# Shaping a minibinder against stage II sporulation protein E

The target was stage II sporulation protein E from the Terrabacteria group, possibly a single domain of it: MNTDDKIKNLLIFSGTPSDSSEDFEYAEFFKNFVGKKIICGGSTASYISRELKIPIKMPNAKMSIDGLPPSFVMDGVNLVTEGVLTLSKAVEYLKTERVIGIDNPAGKLVEFLIDSDFISFVVGTGLNMNKINVLKLKSRKEIIDEIVLILQKKYSKKVSVQYIQ

The starting design was a 65-residue minibinder: QRRRRRRRKIEIYIDFNDDDSSAADPFFVAVVIAMQLFFRSRRKRRRRYAGVVRRLFERLERLAR

This is the structural model for those sequences.
């Protein structure tokens, strides 16, 4: 009955490929993954939703007190969040070791990360030109690379990263 | 017009911490390789590698920490 001793696997999709020709194959990989599954990014959720025919549902709560974009619900997916802002806040939580009990999308993401033994990131490298160019924000890749380093060095996690174009 | 840019959609990040010995380490390496093969492959071989990835993760979930 208790599964606390078992190896816990986590898959995170974030970012869309540059072209859509392989969207179905990526979505099928996500669907069939054995473990917990997370989507970080609206465009990422949209293509997975389209390919798998799983609707994106609005939650009752719209925004946390921390000002993060809301999370969403998709059947068969453990967490669906916005991308860059939520990932950036997760970096802050991981660095400061505030990793349990934070009731916002980044806090939930961090709880999944810390509860997992093997973490796999699949990162689309399609550009979102509007915010990165104007505000000089860190790219999705830069933020995820920082998360990966923190997870490996500070939390001793096994982490795999696949960048797709 | 393009590309000769080789399709470079996989960056492998295998970093073993020498302090992380466990029964799962060989399976983690196998999983990373299988995922690499899936994401580097074209449609012809992808179903095979997807099956390998799934079976490896199923085995991992049966291991105790």
């Amino acid at each position: 009955m208790n599964t606390d001793d078992k190896i816990k696997n986590l898959l995170i999709f974030s970012g869309t490929p540059s072209d859509s020709s392989e969207d179905f194959e990526y979505a099928e990989f996500f669907k069939n993954f054995v473990g917990k599954k997370i989507i970080c990014g609206g465009s990422t959720a949209s293509y997975i939703s389209r390919e798998l025919k799983i609707p994106i549902k609005m939650p009752n709560a719209k925004m946390s007190i921390d000002g993060l974009p809301p999370s969403f619900v998709m059947d068969g997916v453990n967490l669906v969040t916005e991308g860059v802002l939520t990932l950036s806040k997760a970096v802050e939580y991981l660095k400061t070791e505030r990793v349990i009990g934070i009731d916002n999308p980044a806090g939930k993401l961090v709880e999944f990360l810390i509860d997992s033994d093997f973490i796999s990131f699949v990162v689309g490298t399609g550009l979102n030109m509007n915010k990165i160019n104007v505000l000089k924000l860190k790219s999705r890749k830069e933020i995820i690379d920082e998360i990966v380093l923190i997870l490996q060095k500070k939390y001793s996690k096994k982490v795999s990263v696949q960048y797709i174009q | 017009q393009r590309r000769r840019r080789r399709r470079r959609k996989i960056e492998i990040y295998i970093d073993f911490n020498d302090d992380d010995s466990s029964a799962a380490d060989p399976f983690f390496v196998a999983v990373v390789i299988a995922m690499q093969l899936f994401f580097r492959s074209r449609r012809k071989r992808r179903r095979r590698y997807a099956g390998v990835v799934r079976r490896l993760f199923e085995r991992l979930e049966r291991l105790a920490r």

The site ran from the target's helical Tyr26 and Phe29, across strands bearing Phe118, Ser120 and Gln162, to loops carrying Ile7 and Asp117. Every structure and outcome here was computed, and none was measured. Each variant was built on the best design so far, the incumbent, and compared with it.

## Arg5Tyr + Phe28Trp

The binder's Arg5 had no steady contact, while its Phe28, in the first helix, packed on the target's Phe118, Lys158 and Val159. The variant scored about level with the starting design, which stayed. Trp28 additionally reached the target's Ser160, and Tyr5 found no partner. The site apparently had room for a larger ring without rewarding it.

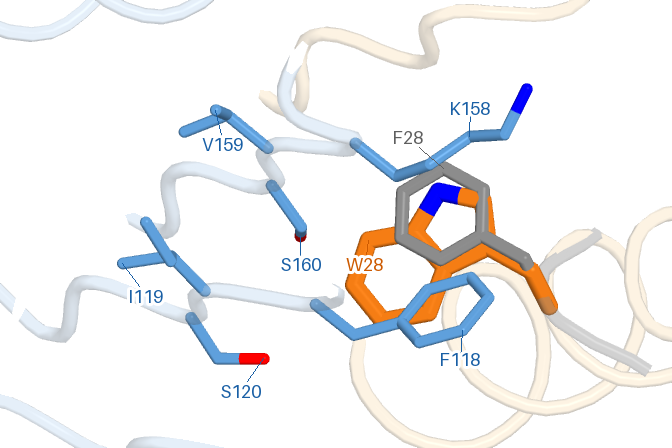
Phe28Trp near Phe118, Lys158, Val159 and Ser160, with the old side chain gray, the new one orange and target residues blue. Each close-up shows one of several predicted models, with close polar atoms joined by dashes; some don't hold up in repeat predictions, and the text doesn't count them.

## Tyr13Arg + Ala64Pro

In the binder's loops, Tyr13 lay against the target's Val148 and Val161, and Ala64 grazed Asp5 and Ile7. Predicted binding was stronger, and this variant became the incumbent. Both new residues touched the target only lightly, but the binder's Arg65 gained contact with Lys6 and a hydrogen bond to Asp115's backbone. Proline restricts the backbone and may have steadied the tail, though neither mutation was tested alone.

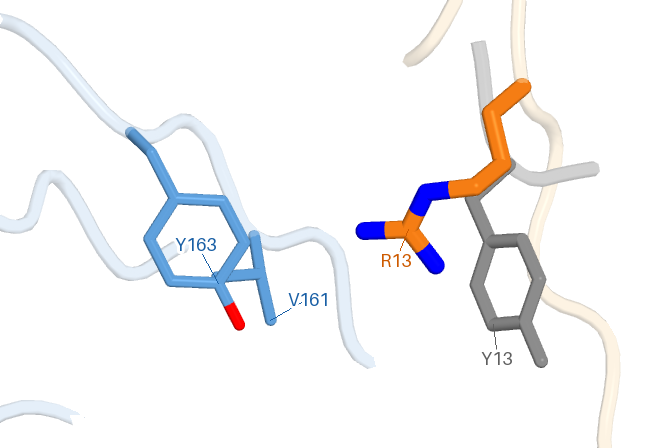
Tyr13Arg near the target's Val161 and Tyr163, with the old binder overlaid on the new pose.

## Phe28His + Phe38His

Both rings belonged to the binder's first helix, Phe28 resting on the target's Phe118, Lys158 and Val159, and Phe38 on Phe29. The variant scored far below the incumbent and could not be placed with confidence. Histidine is smaller and more polar than phenylalanine, so it probably served one or both hydrophobic patches poorly.

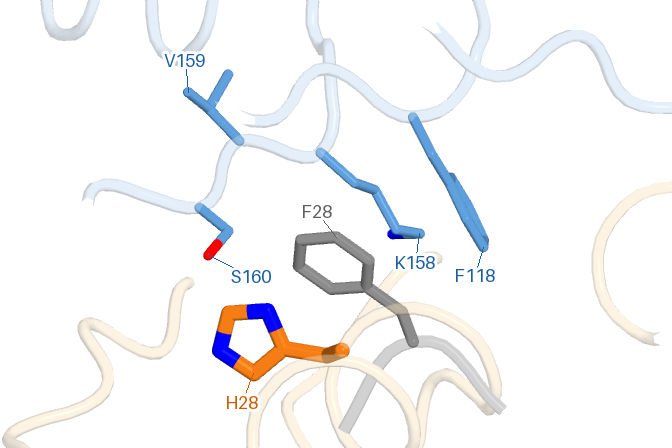
Phe28His by the target's Phe118, Lys158 and Val159, with the variant superimposed on the earlier pose.

## Ile12Thr + Phe57Met

The binder's loop residue Ile12 had no regular partner; Phe57, in its second helix, covered the target's Asn9, Phe33 and Val34. Predicted binding hardly changed, and the incumbent stayed. Thr12 hydrogen-bonded to the target's Gln162, while Met57 kept Asn9 and Phe33 but lost Val34. Gains and losses may have cancelled.

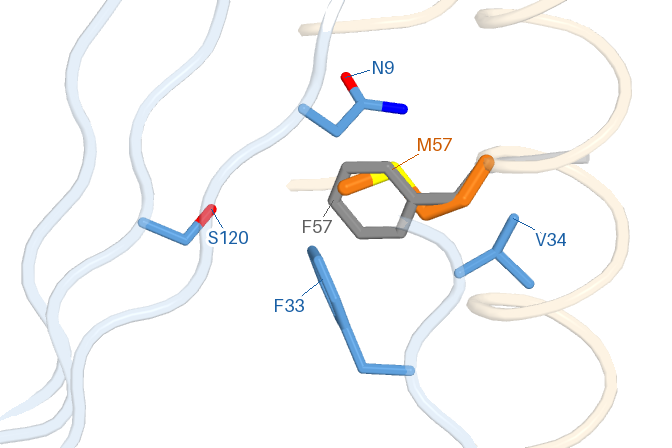
Phe57Met beside the target's Asn9, Phe33 and Val34.

## Asp15Gln + Leu60Val

Asp15, in a binder loop, brushed the target's Gln152, and Leu60, in the second helix, packed on Ile7 and Phe118. This pair was predicted to weaken binding and was dropped. Gln15 made no lasting contact, and Val60 kept leucine's partners. The contacts explain little, although valine is shorter and less comfortable in a helix.

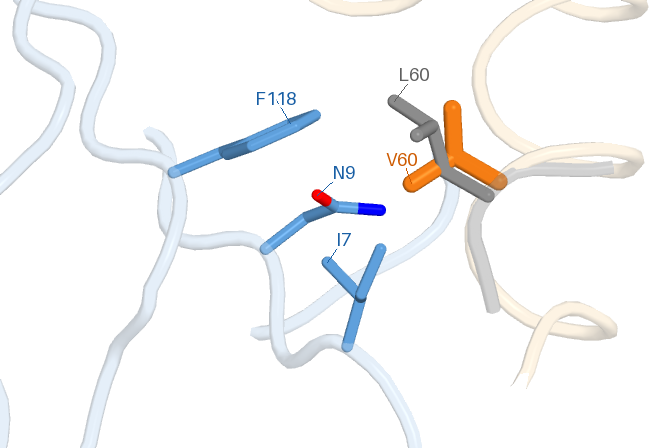
Leu60Val beside the target's Ile7, Asn9 and Phe118.

## Phe38His + Arg65His

The binder's Phe38 sat on the target's Phe29. Its terminal Arg65 formed a salt bridge with Asp117 and hydrogen bonds to the backbone of Asp4, Asp5 and Asp115. Predicted binding was far weaker, with no reliable pose. Phe38His had now featured in two collapses, making it a suspect, but short, mostly neutral histidine was also an unlikely substitute for arginine.

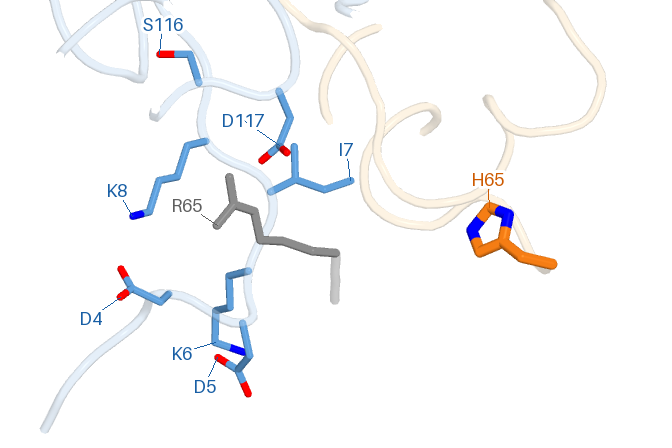
Arg65His near the target's Asp4, Asp5 and Asp117, with the variant superimposed on the earlier pose.

## Ala50Leu + Glu61Ala

Along the binder's second helix, Ala50 made no steady contact and Glu61 leaned on the target's Val34. The variant scored above the incumbent and replaced it. Leu50 reached the target's Glu28, Phe29 and Asn32, while Ala61 just skimmed Lys6, Ile7 and Asn9. Leucine plausibly filled unused space, and removing a charge beside a nonpolar residue may also have helped.

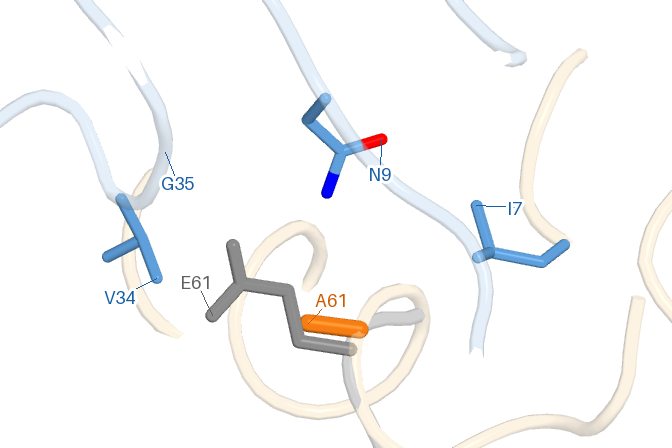
Glu61Ala near the target's Ile7, Asn9 and Val34.

## Arg4Lys + Phe28Arg

Arg4, in the binder's opening loop, had no steady partner, and Phe28 packed on the target's Phe118 and Lys158. The variant was predicted to bind much more weakly, and its placement was uncertain. Phe28Arg was the likelier cause, since it put a positive charge where a ring had met a hydrophobic side chain and a lysine.

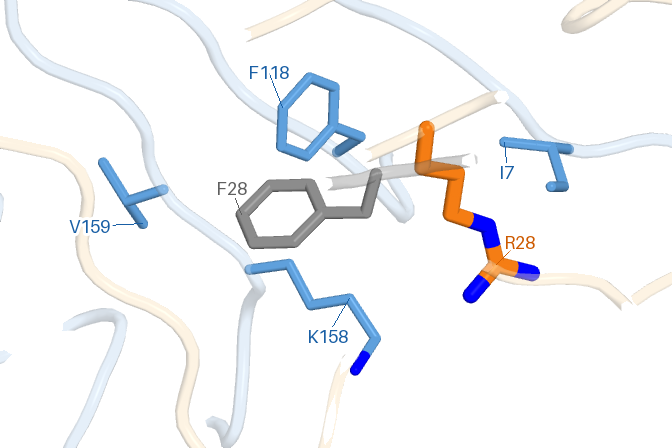
Phe28Arg near the target's Ile7, Phe118 and Lys158.

## Arg13Phe + Phe57Leu

The binder's Arg13 only grazed the target's Val148 and Val159, while Phe57 contacted Asn9, Phe33, Val34 and Phe118. Together these mutations were predicted to strengthen binding, and both were carried forward. Phe13 settled on the target's Gln152, Leu57 kept all the old partners, and the binder's Arg54 now met Asn32. Leucine may have let the helix seat better, but the credit could not be divided.

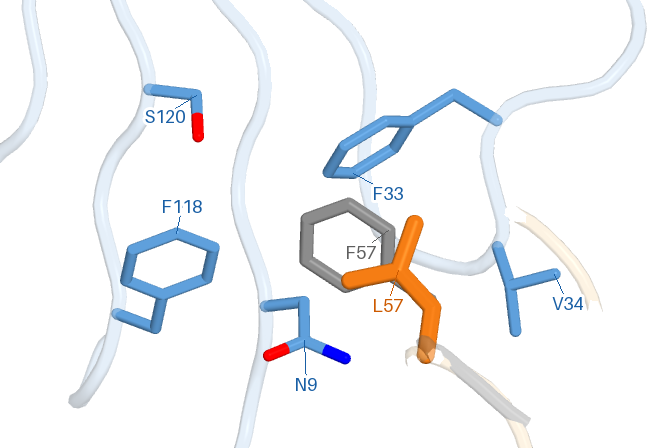
Phe57Leu among the target's Asn9, Phe33, Val34 and Phe118.

## Arg54Tyr + Leu57Phe

On the binder's second helix, Arg54 touched the target's Asn32, and Leu57 lay among Asn9, Phe33, Val34 and Phe118. The result scored far below the incumbent. Tyr54 added Val34, but Phe57 missed Asn9 and Phe118, and the binder's distant Arg8 lost Glu22 and Tyr26. Phenylalanine had been workable at 57 before, so neighboring rings may have crowded each other and shifted the binder.

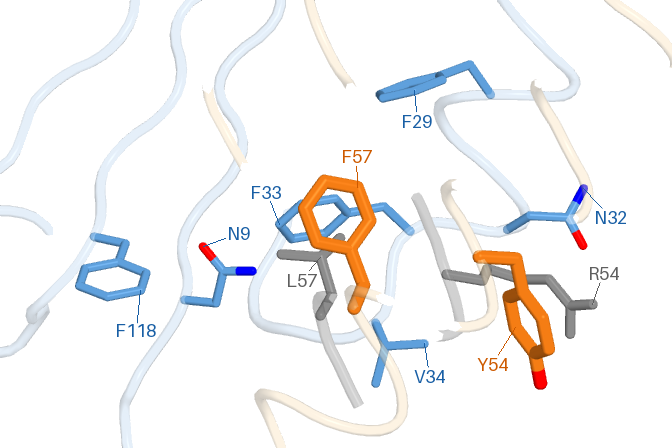
Leu57Phe + Arg54Tyr near the target's Asn32, Phe33 and Val34.

## Phe13Arg + Asp25Ile

The binder's Phe13 rested on the target's Gln152, and Asp25, in the first helix, formed a salt bridge with Lys158. Predicted binding was weaker, so the incumbent held. Arg13 kept Gln152 and added a backbone hydrogen bond with Val159; Ile25 merely packed on Lys158. Losing either the ring or the charge pair could have been responsible.

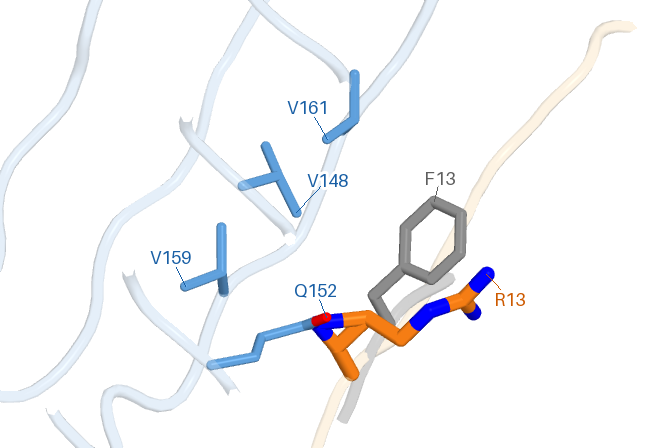
Phe13Arg near the target's Val148, Gln152 and Val159.

## Phe13Arg + Met35Ala

Here the binder's Phe13, against the target's Gln152, changed along with Met35, which stretched from the first helix to Phe29, Ser120 and Gln162. The variant was predicted to bind more weakly. Arg13 gained a salt bridge with the target's Asp145 and hydrogen bonds with Val161 and Tyr163, but Ala35 reached only Phe29. Polar gains apparently could not repay the lost packing.

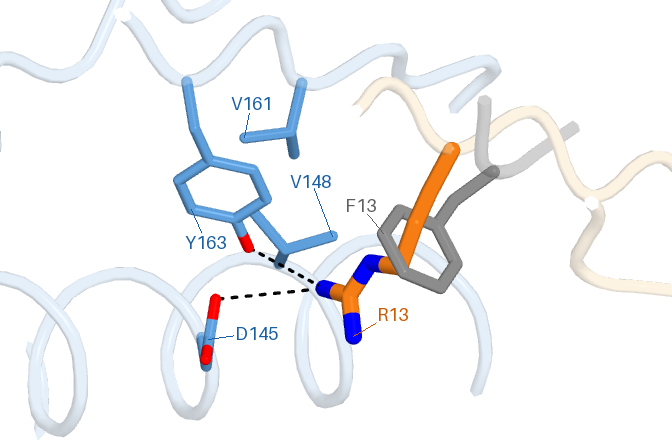
Phe13Arg near the target's Asp145, Val161 and Tyr163, with the old binder overlaid on the new pose.

## Leu60Phe + Arg65Leu

The binder's Leu60 packed on the target's Ile7 and Phe118, while Arg65 engaged Asp5, Lys6, Asp115 and Asp117. Predicted binding became much weaker. Phe60 held Ile7 but lost Phe118, Leu65 had no stable contact, and the binder's Leu63 lost its backbone hydrogen bond with Ile7. The tail seemed to have come loose, plausibly because leucine offered the acidic loops no charge or side-chain hydrogen bonds.

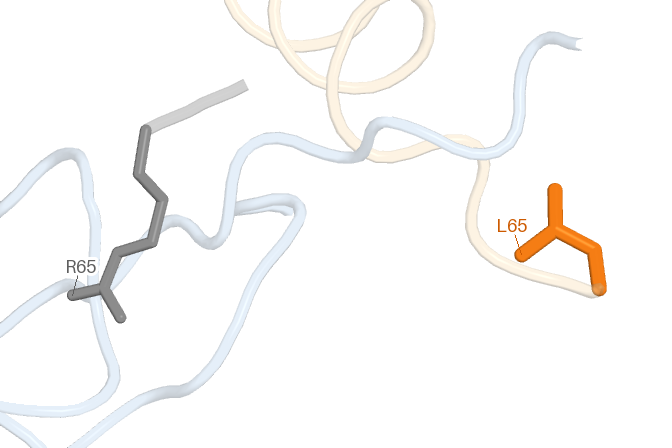
Arg65Leu, with the old binder overlaid on the new pose and no target residue near enough to draw.

## Glu11Lys + Phe39Ile

Glu11, on the binder's strand, paired with the target's Val161 backbone and packed on Tyr163, though it lay near the like-charged Asp145. The binder's Phe39 nestled among Tyr26, Phe29, Val122, Gln162 and Ile164. This variant scored below the incumbent. Lys11 lost the backbone pairing, and Ile39 retained only Gln162 and Ile164. Any relief of charge repulsion was probably outweighed by those losses.

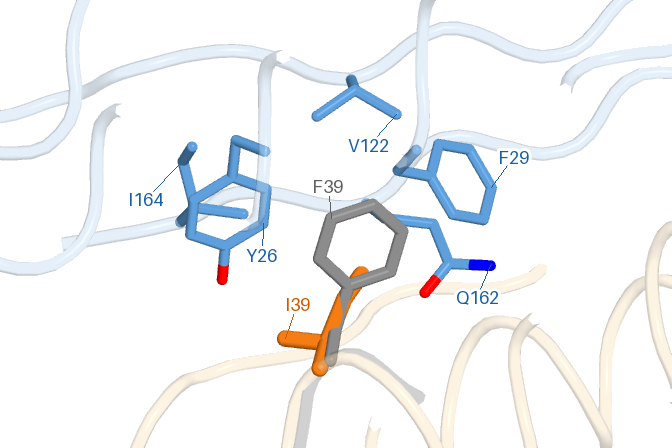
Phe39Ile among the target's Tyr26, Phe29, Val122, Gln162 and Ile164.

## Glu58Met + Arg65Gln

The binder's Glu58 lay on the target's Val34, and Arg65 was salt-bridged to Asp117. The mutations were predicted to weaken binding and were not kept. Met58 still touched Val34, and Gln65 hydrogen-bonded to Asp117 and the backbone of Asp5 and Lys6. Glutamine preserved polar contacts but lacked the charge, a possible reason for the decline, though the binder's Arg8 also lost its partners.

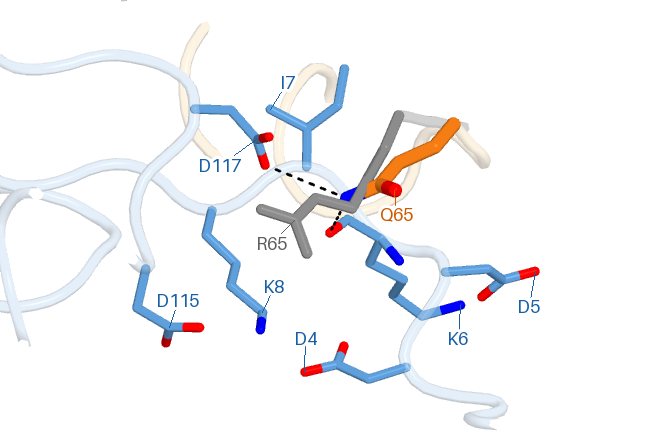
Arg65Gln near the target's Asp5, Lys6 and Asp117.

## Phe13Tyr + Asp25Tyr

The binder's Phe13 touched the target's Gln152, and Asp25 paired with Lys158. Predicted binding was essentially unchanged, leaving the incumbent in place. Tyr13 packed on the target's Val148 and Val161, while Tyr25 had no steady contact. The salt bridge thus looked dispensable, at least with an aromatic residue at 13.

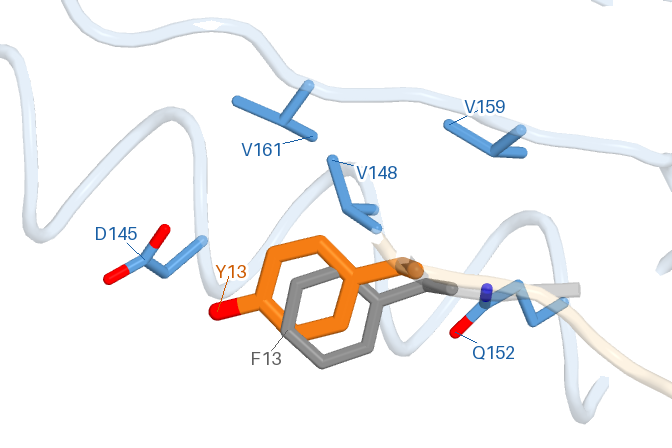
Phe13Tyr near the target's Val148, Gln152 and Val161.

## Leu60Asp + Ala61Phe

At the end of the binder's second helix, Leu60 covered the target's Ile7 and Phe118, and Ala61 skimmed Lys6, Ile7 and Asn9. The variant was predicted to bind far more weakly. Asp60 only grazed Ile7, Phe61 found no partner, and the binder's Leu63 lost its backbone bond with Ile7. A carboxylate probably suited this nonpolar patch badly, and the added bulk may have compounded the problem.

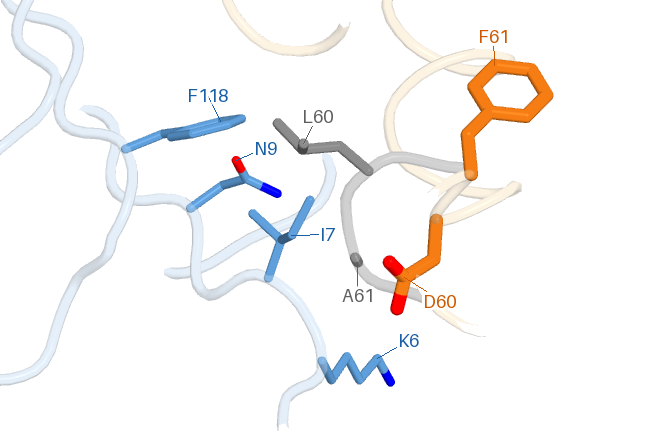
Leu60Asp + Ala61Phe near the target's Ile7, Asn9 and Phe118.

## Val31Tyr + Leu57Val

From different helices, the binder's Val31 and Leu57 both reached the target's Phe118, with Leu57 also on Asn9, Phe33 and Val34. This variant scored far below the incumbent. Tyr31 met the target's Phe33 and hydrogen-bonded to Ser120, but neither new residue packed on Phe118. Tyrosine may have been too large and valine too short to preserve the fit.

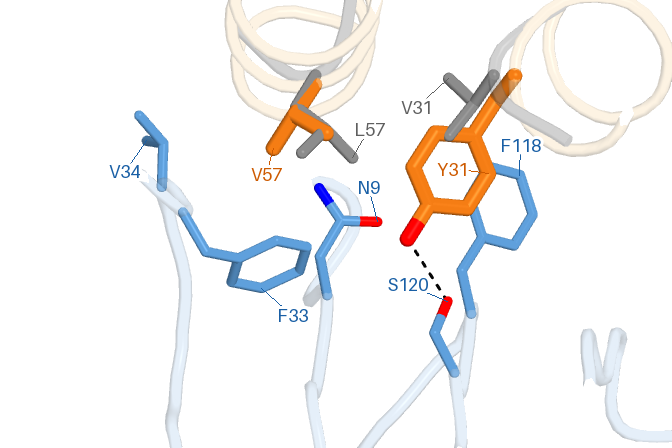
Leu57Val + Val31Tyr near the target's Phe33, Phe118 and Ser120.

## What this target wants from a binder

The best design overall carried Tyr13Phe + Ala50Leu + Phe57Leu + Glu61Ala + Ala64Pro: QRRRRRRRKIEIFIDFNDDDSSAADPFFVAVVIAMQLFFRSRRKRRRRYLGVVRRLLERLARLPR

It scored far above the starting design, and its interface was predicted with confidence.

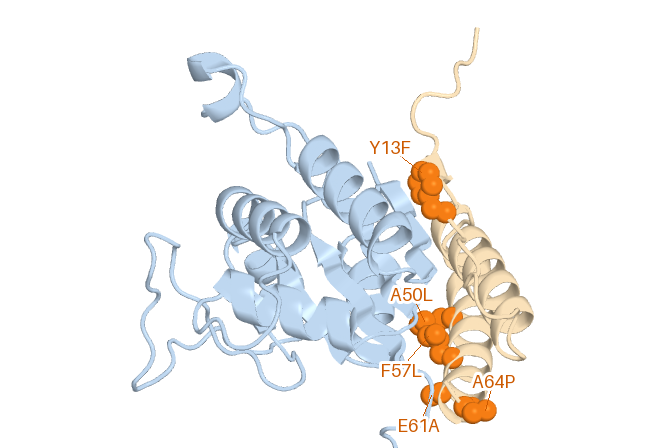
The final complex, with the target pale blue, the binder pale orange and side chains that differ from the start as orange spheres.

Because mutations came in pairs, lessons about single positions remain inferences. The predictions favored a hydrophobic face on the binder's first helix: a large aromatic at 28 and compact Val31 against the target's Phe118, Met35 and Phe38 on Phe29, and Phe39 between Tyr26 and Ile164. On the second helix they favored leucines, at 50 against the target's Phe29, at 57 against Phe33 and Val34, and at 60 against Ile7 and Phe118.

Around that core, the preferred design paired its strand with the target's Val161 and Tyr163 and placed a ring at 13. Its tail had a small residue at 61, proline at 64, and Arg65 reaching the target's Asp117.

The predictions argued against histidine or charged residues on the hydrophobic patches, shorter side chains at binder positions 35, 39 and 60, valine at 57, added bulk near the target's Phe33 and Val34, and giving up Arg65. Extra polar contacts did not rescue variants that had lost core packing.